A 78-residue minibinder against Desulfobacter sulfite reductase

Target, sulfite reductase from Desulfobacter sp. (possibly a single domain): MPEVEFGGESFTVDEDGFIDSYDNWSDNWVNHVKGVEGIEELTDEHRLVIKILQEYYEKNGIAPMVRVLCKVTGFKLKHIYELFPSGPGKGACKMAGLPKPTGCV

Starting binder: SEEARMKADYRELHRMLKDLHADMKKNGGKLSPMQMMMFGMLTARFESLLAKYPFYDDSPESMAVMLIIEDIEDENNQ

The predicted pose of the binder on its target:
């Protein structure tokens, strides 16, 4: 299993760079993904997306559909791509510590 | 396969929306009444595809369709 180190903390990741367990999510993980995405500064809008993703996941056990994320945040999909260059799945869900979406095999 | 059918369906829809987007520019960035009816049909098709392929809402193909729909809506409102 690949490992990533950031801020003195080690994370086990899958082949696509998603954290192996949501319970290992931390501020260091967020800053690791920030660097991978090339995000210069995390804003309140980034934090809103992360918060909504995590709250939904904690309640439902799965990530929200993209349209649901857009509706609840009030953000258009293009704005989510502005915030997270890799998009709502590979960018935002990854930073939020959620598992990689299943169903595309 | 279901994935291949999903990709084909979304790519066809995306192409039709790209064509509409390009035609829209000939009208000064506004949808004519005929183009508005076509846009309505294409967005209804998108809803149908989301229902048909529920596990692919985060696919590159579905997101490309969503993005161009957003572009057309934004430009039409400007």
């Amino acid at each position: 299993m690949p490992e990533v180190e950031f801020g003195g903390e080690s994370f086990t990741v899958d082949e696509d760079g998603f954290i192996d367990s949501y319970d290992n999510w931390s501020d260091n993980w967020v800053n690791h993904v920030k660097g991978v995405e090339g995000i210069e500064e995390l804003t309140d809008e980034h934090r809103l997306v992360i918060k909504i993703l995590q709250e939904y996941y904690e309640k439902n056990g799965i990530a929200p559909m993209v349209r649901v994320l857009c509706k609840v945040t009030g953000f258009k999909l293009k704005h989510i791509y502005e915030l997270f260059p890799s998009g709502p799945g590979k960018g935002a869900c990854k930073m939020a510590g959620l598992p990689k979406p299943t169903g595309c095999v | 396969s279901e994935e291949a059918r999903m990709k084909a369906d979304y790519r066809e829809l995306h192409r039709m929306l790209k064509d509409l987007h390009a035609d829209m520019k000939k009208n000064g960035g506004k949808l004519s009444p005929m183009q508005m009816m076509m846009f309505g049909m294409l967005t209804a098709r998108f809803e149908s595809l989301l229902a048909k392929y529920p596990f692919y809402d985060d696919s590159p193909e579905s997101m490309a369709v969503m993005l161009i729909i957003e572009d057309i809506e934004d430009e039409n409102n400007q």

The target site combines helical residues (V66, R67, L77, K78, Y81, P88, G89, C93) with loop residues (P64, M65, K76 and P101 to V105). The binder meets it with helix 2, helix 3 and the loop between them. All structures and binding effects described here are computed, not measured.

1. E3R/E47D/F55R. In the starting binder, E3 in helix 1 grazes target V105, E47 in helix 2 forms a salt bridge with target R67, and loop residue F55 brushes target T102 and G103. With these mutations installed, the binder is predicted to bind about as well as before. D47 keeps the salt bridge, R3 finds no lasting partner, and R55 makes a backbone-to-backbone hydrogen bond with target G103. The starting design is retained.

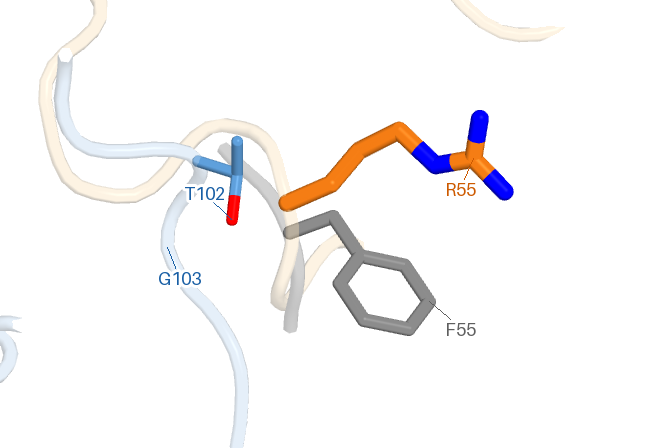
F55R beside target T102 and G103, with the old side chain gray, the new one orange and target residues blue. The close-ups each come from a single predicted structure, whose polar contacts are dashed; the text goes by what most predictions agree on, which may be fewer bonds.

2. D57A/E70R. Binder loop residue D57 rests against target M65 and hydrogen-bonds to the V66 backbone, while E70 in helix 3 contacts target K76 and L77 and hydrogen-bonds to the backbone of L77 and K78. Introduced together, the mutations give a severely compromised predicted affinity. The variant cannot be placed reliably and is dropped. Both carboxylates probably accept hydrogen bonds from backbone NH groups, which neither an alanine nor an arginine side chain can do.

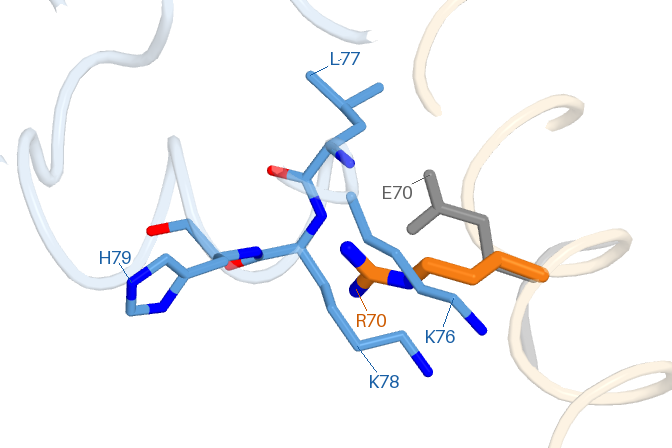
E70R, superimposed on the earlier pose, with target K76, L77, K78 and H79.

3. D58Q/M63L. Binder loop residue D58 touches target P101, and M63 in helix 3 lies against target L77, Y81 and P88. The predicted affinity class is improved. Q58 adds contact with target V66 and a hydrogen bond to the G89 backbone, L63 trades Y81 for V66, and binder F55 settles against target T102. Glutamine's longer reach and leucine's fit among nonpolar groups may both contribute. This becomes the best design so far.

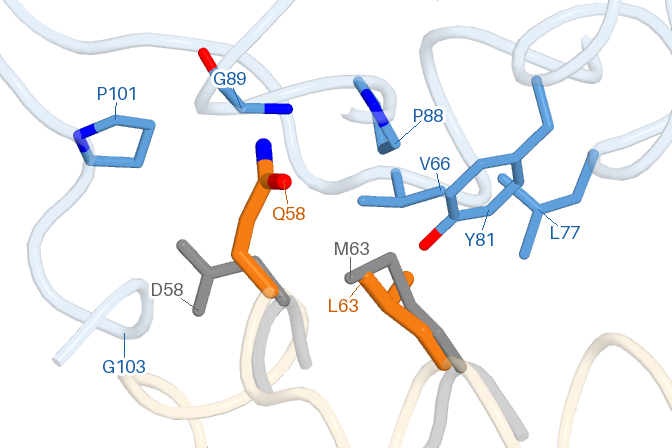
D58Q/M63L with target V66, L77, Y81, P88, G89, P101 and G103.

4. F55L/D71E. Binder F55 contacts target T102, and D71 in helix 3 pairs with target K78. The expected consequence is weakened binding. L55 keeps the T102 contact and adds a backbone hydrogen bond with target G103, but E71 has no persistent partner. The lost salt bridge may contribute, although its effect is not isolated. Neither mutation is kept.

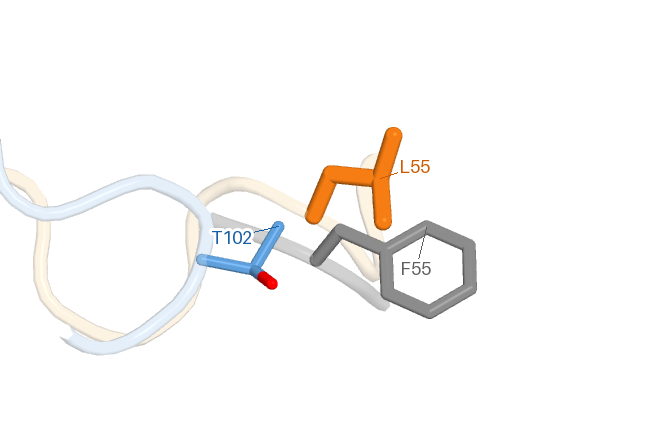
F55L beside target T102.

5. F46L/F55E. Binder F46 in helix 2 has no regular target contact, and F55 still lies against target T102. Following these mutations, the binder is predicted to bind more strongly. L46 lightly touches target R67, E55 retains T102, and binder Y56 gains target G103, while binder L50 and M66 lose target R67 and C70, respectively. These shifts do not clearly explain the gain, though added negative charge may suit a site bearing several basic residues. Both mutations are carried forward.

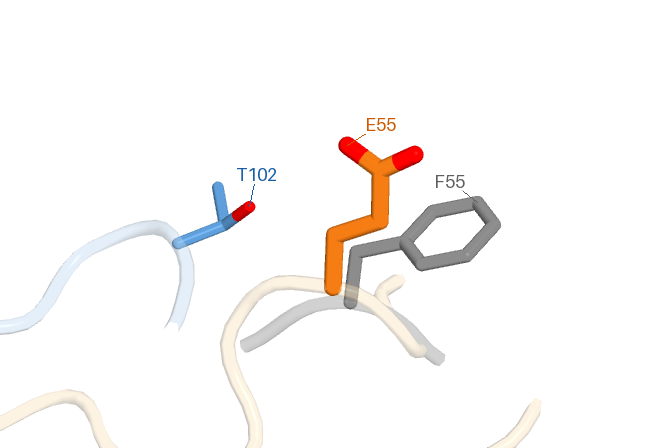
F55E beside target T102.

6. L67R/N76D. In binder helix 3, L67 sits against target L77, K78 and Y81, whereas N76 makes no lasting contact. The computed call is much worse. No dependable binding mode emerges, and the variant is discarded. Arginine probably disrupts a nonpolar contact while bringing positive charge close to target K78.

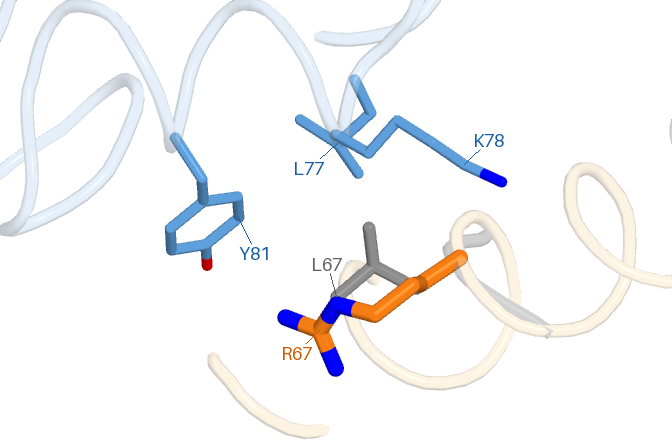
L67R, superimposed on the earlier pose, with target L77, K78 and Y81.

7. M37L/E55A/Q58E. Binder M37 in helix 2 does not engage the target, E55 contacts target T102, and Q58 touches target V66, P88 and P101 and hydrogen-bonds to the G89 backbone. With these installed, the binder is expected to be far inferior. L37 remains unengaged, E58 reproduces the glutamine's contacts, and A55 exchanges T102 for a backbone hydrogen bond with target G103. Binder L50 and L63 lose target M65 and L77, respectively. Looser packing, or the cost of enclosing a charge at position 58, may be responsible. The variant is not retained.

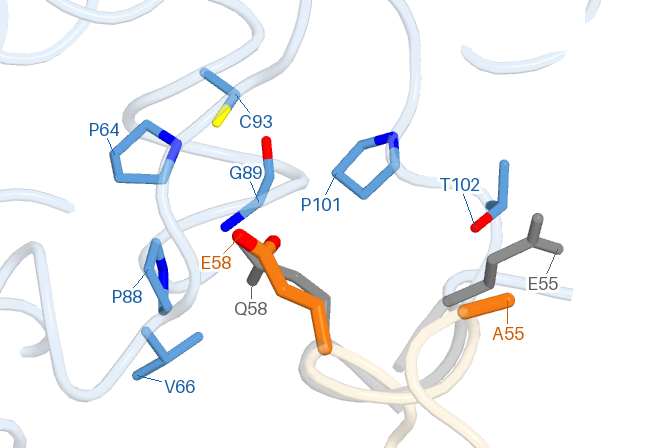
Q58E and E55A with target P64, V66, P88, G89, C93, P101 and T102.

8. E3R/H14L/L50E. Binder E3 and H14 in helix 1 have no consistent partners, and L50 in helix 2 touches target M65. Introduced into the binder, the mutations improve the predicted affinity. E50 keeps M65 and takes over the salt bridge to target R67 from binder E47. R3 hydrogen-bonds to the target G103 backbone, and L14 makes no lasting contact. In the binder loop, D57 gains packing with target V66, Y56 loses G103, and E55 replaces its T102 packing with backbone hydrogen bonds to T102 and G103. Glutamate plausibly suits position 50 because its methylenes can meet methionine while its carboxylate reaches arginine, though the three effects cannot be separated. This is now the best design so far.

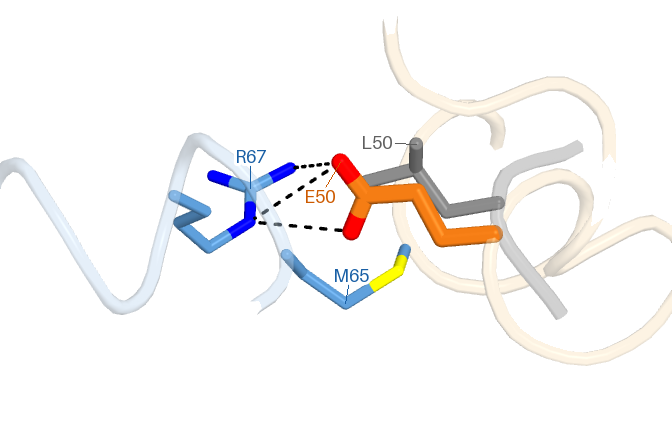
L50E with target M65 and R67.

9. R3H/D74Y. Binder R3 hydrogen-bonds to the target G103 backbone, and D74 in helix 3 forms salt bridges with target K76 and K78. The predicted affinity class is severely compromised. Neither new residue holds a target contact, and binder M66 loses target L77. Histidine probably lacks arginine's reach, and tyrosine offers the two lysines no countercharge. Both mutations are rejected.

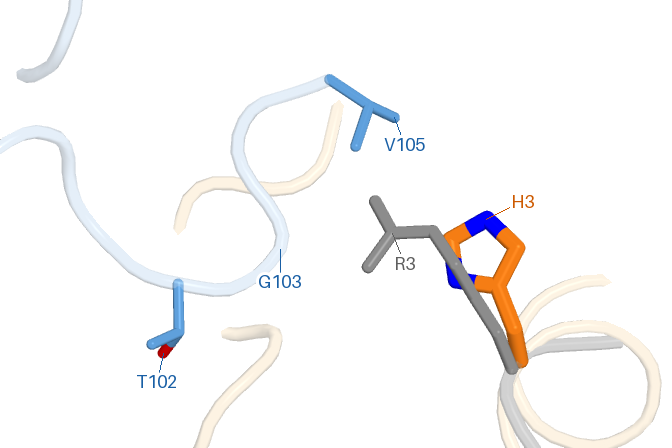
R3H with target T102, G103 and V105.

10. R3Q/L63R/L67H. Besides the binder R3 bond to target G103, this variant alters the two helix 3 leucines that together cover target V66, L77, K78, Y81 and P88. The modelled consequence is greatly weakened binding. The complex has no well-defined arrangement, plausibly because polar side chains now face a largely hydrophobic patch. The best design so far stands.

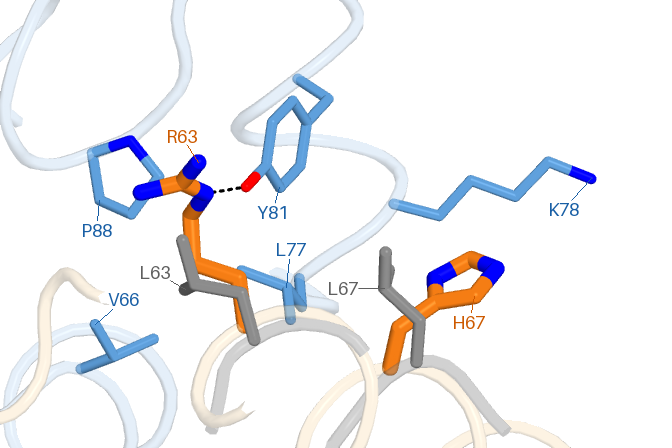
L63R and L67H with target V66, L77, K78, Y81 and P88.

11. E47M/L67K. Binder E47 now only skims target R67, while L67 contacts target L77, K78 and Y81. Following these mutations, the binder is expected to bind far more weakly. Its position on the target is uncertain, and it is set aside. Because E47 makes so little contact, the positive charge at binder position 67 is the likelier cause, as in variant 6.

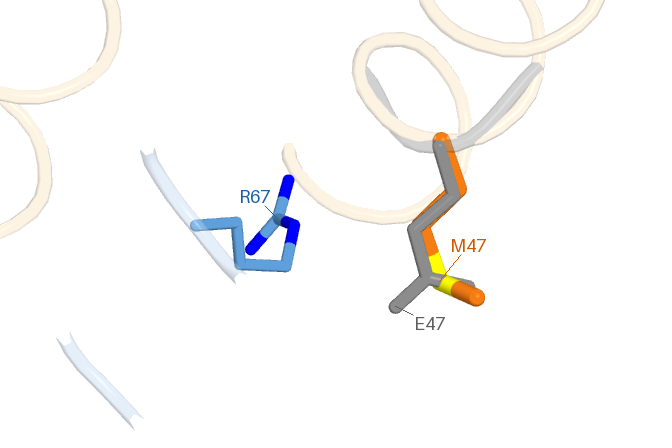
E47M, superimposed on the earlier pose, beside target R67.

12. D57K/L67A. Binder D57 lies against target M65 and V66 and bonds to the V66 backbone, and L67 covers target L77, K78 and Y81. The computed call is far worse. No reliable complex is obtained. Lysine cannot accept the aspartate's hydrogen bond, and alanine is probably too small to fill the leucine's place. Neither is carried forward.

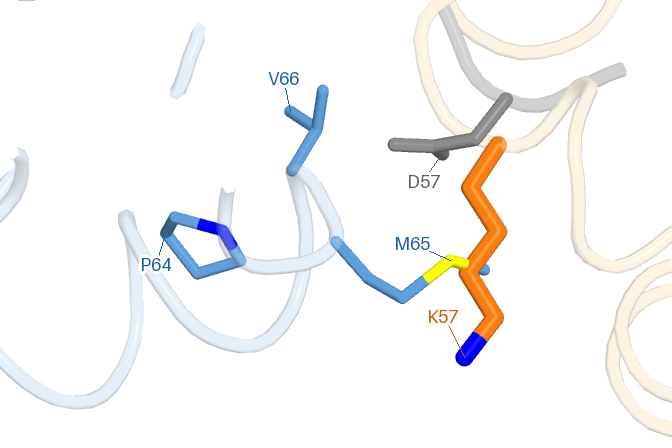
D57K, superimposed on the earlier pose, with target P64, M65 and V66.

13. R3E/E50L/D57A. Binder R3 and D57 bond to the target backbone at G103 and V66, and E50 contacts target M65 and pairs with R67. With the mutations installed, the binder is predicted to be greatly inferior. It lacks a credible placement and is dropped. E3 and L50 were both present in earlier designs that docked, so suspicion falls mainly on the loss of D57.

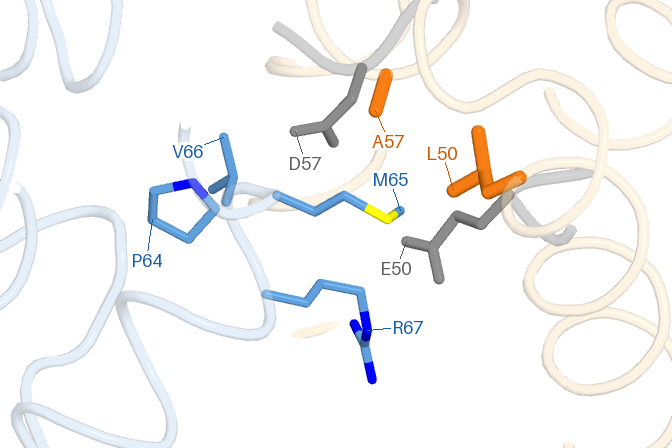
D57A and E50L with target P64, M65, V66 and R67.

14. E50Y/E55K. Binder E50 engages target M65 and R67, and the E55 backbone bonds to target T102 and G103. Introduced together, the mutations sharply compromise the predicted affinity. Y50 touches M65 and R67, but the salt bridge reverts to binder E47, and K55 merely rests against T102. Binder R3 loses its G103 bond, D57 its packing with target V66, and Q58 a contact with target C104. Removing two acids and adding a base may unsettle the loop against this basic site. The variant is not kept.

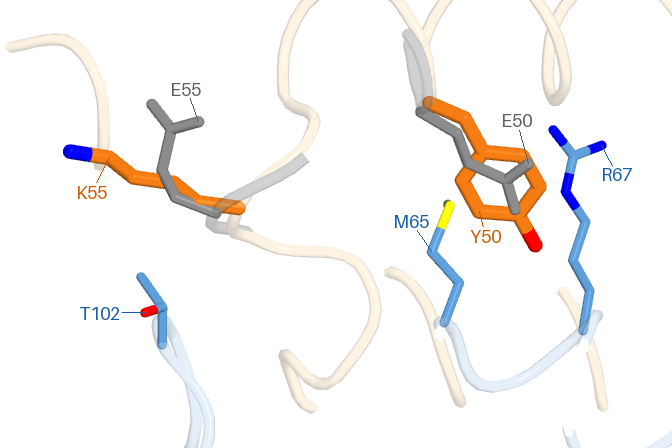
E50Y/E55K with target M65, R67 and T102.

15. S32T/E55A/D71E. Binder loop residue S32 has no stable target contact, E55 makes its backbone bonds to target T102 and G103, and D71 pairs with target K78. The expected affinity class is severely compromised. T32 stays unengaged, and A55 and E71 preserve their predecessors' interactions. Binder E47 gains contact with target R67, but R3 loses target G103 and L63 loses P88. The mutated residues' own contacts do not explain so large a decline. The variant is discarded.

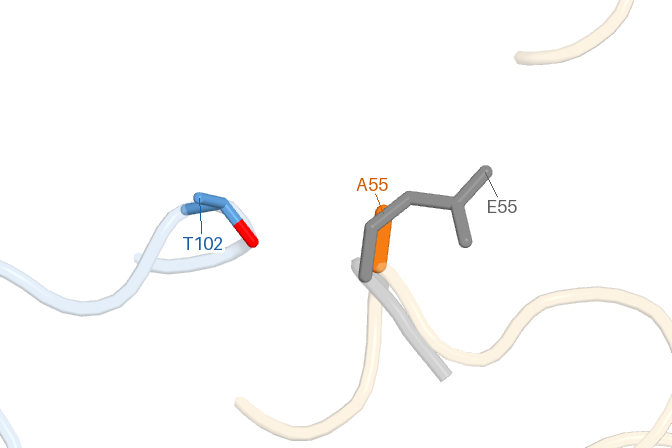
E55A beside target T102.

16. E55A/D57L. Binder E55 bonds to target T102 and G103, and D57 contacts target M65 and V66 and bonds to the V66 backbone. The predicted consequence is much weaker binding. A55 keeps only G103 and L57 only M65, while binder R3, Q58 and L63 lose target G103, P88 and L77, respectively. Leucine resembles aspartate in shape but cannot make its hydrogen bond, which may loosen the surrounding interface. Neither mutation is retained.

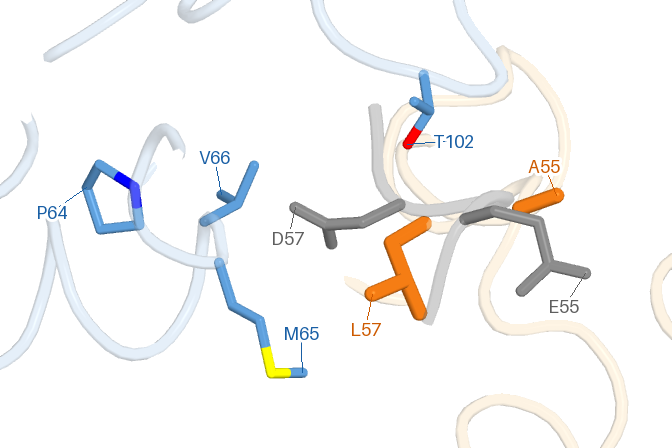
D57L and E55A with target P64, M65, V66 and T102.

17. D57N/E70A. Binder D57 and E70 hydrogen-bond to the target backbone, the first at V66 and the second at L77 and K78. Following these mutations, the modelled binder binds far more weakly. No trustworthy docking results, and the variant is dropped. Alanine removes one likely anchor and asparagine neutralizes the other, but whether asparagine alone is tolerated remains unknown.

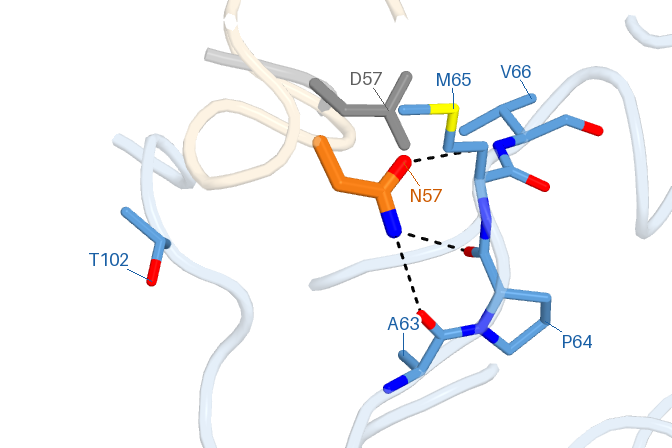
D57N, superimposed for context with target A63, P64, M65, V66 and T102.

18. E50L/E55K/Q58N. Binder E50 engages target M65 and R67, E55 bonds to target T102 and G103, and Q58 contacts target V66, P88, P101 and C104 while bonding to the G89 backbone. The computed call is much worse. L50 touches only R67, whose salt bridge returns to binder E47, and K55 keeps only the T102 bond. N58 contacts target V66 and bonds to its backbone, while binder D57 loses both interactions with V66 and R3 loses G103. Asparagine appears too short to reach G89 and may compete with D57 instead. The variant is not carried forward.

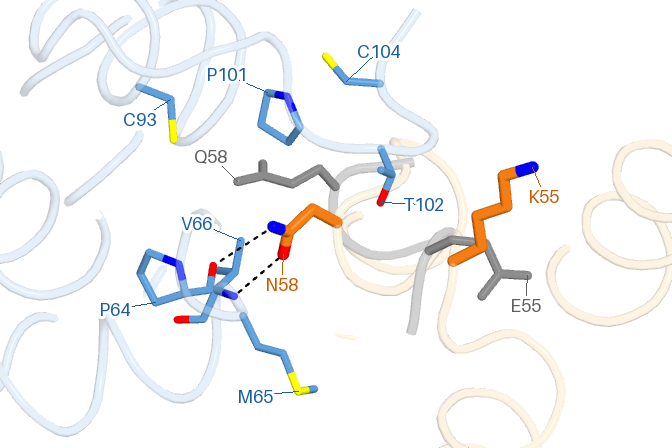
Q58N and E55K with target P64, M65, V66, C93, P101, T102 and C104.

The best design overall is variant 8, which carries E3R/H14L/F46L/L50E/F55E/D58Q/M63L. It is predicted to bind far better than the starting design, through a confidently modelled interface.

Final binder: SERARMKADYRELLRMLKDLHADMKKNGGKLSPMQMMMFGMLTARLESLEAKYPEYDQSPESLAVMLIIEDIEDENNQ

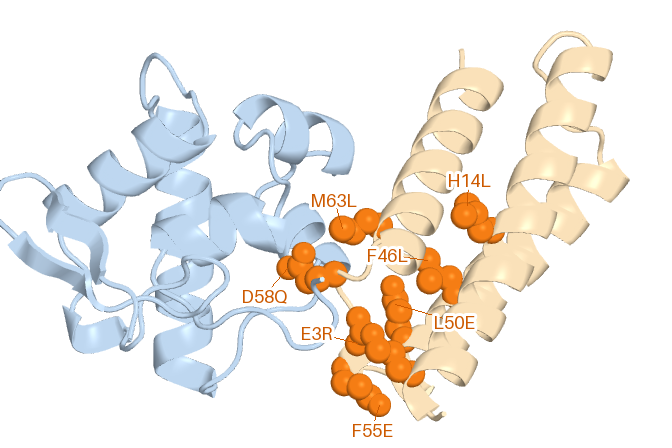
The final complex, with the target pale blue, the binder pale orange and side chains that differ from the start as orange spheres.

The predictions favor a binder with a nonpolar center and acidic anchors around it. Binder L63, M66 and L67 cover the patch around target V66, L77, Y81 and P88, with L46 against target R67 and P60 against V105. Binder D57 and E70 supply carboxylates to the target backbone at V66 and at L77 and K78, while E50 pairs with target R67, D71 with K78, and D74 with both K76 and K78. Binder position 58 favors a long, neutral amide that reaches target G89. Binder E55 and R3 hold the target loop at T102 and G103, although glutamate's advantage is not explained by its backbone bonds, and arginine makes its contact only in some variants.

The predictions disfavor replacing binder D57, E70 or D74, putting basic side chains at position 63 or 67, shrinking L67, and shortening or charging Q58. They also disfavor exchanging E55 for alanine or lysine, or E50 for leucine or tyrosine. Because every variant combines mutations, these preferences are inferences, best supported at binder positions 57 and 67, where several different replacements all accompany large predicted losses.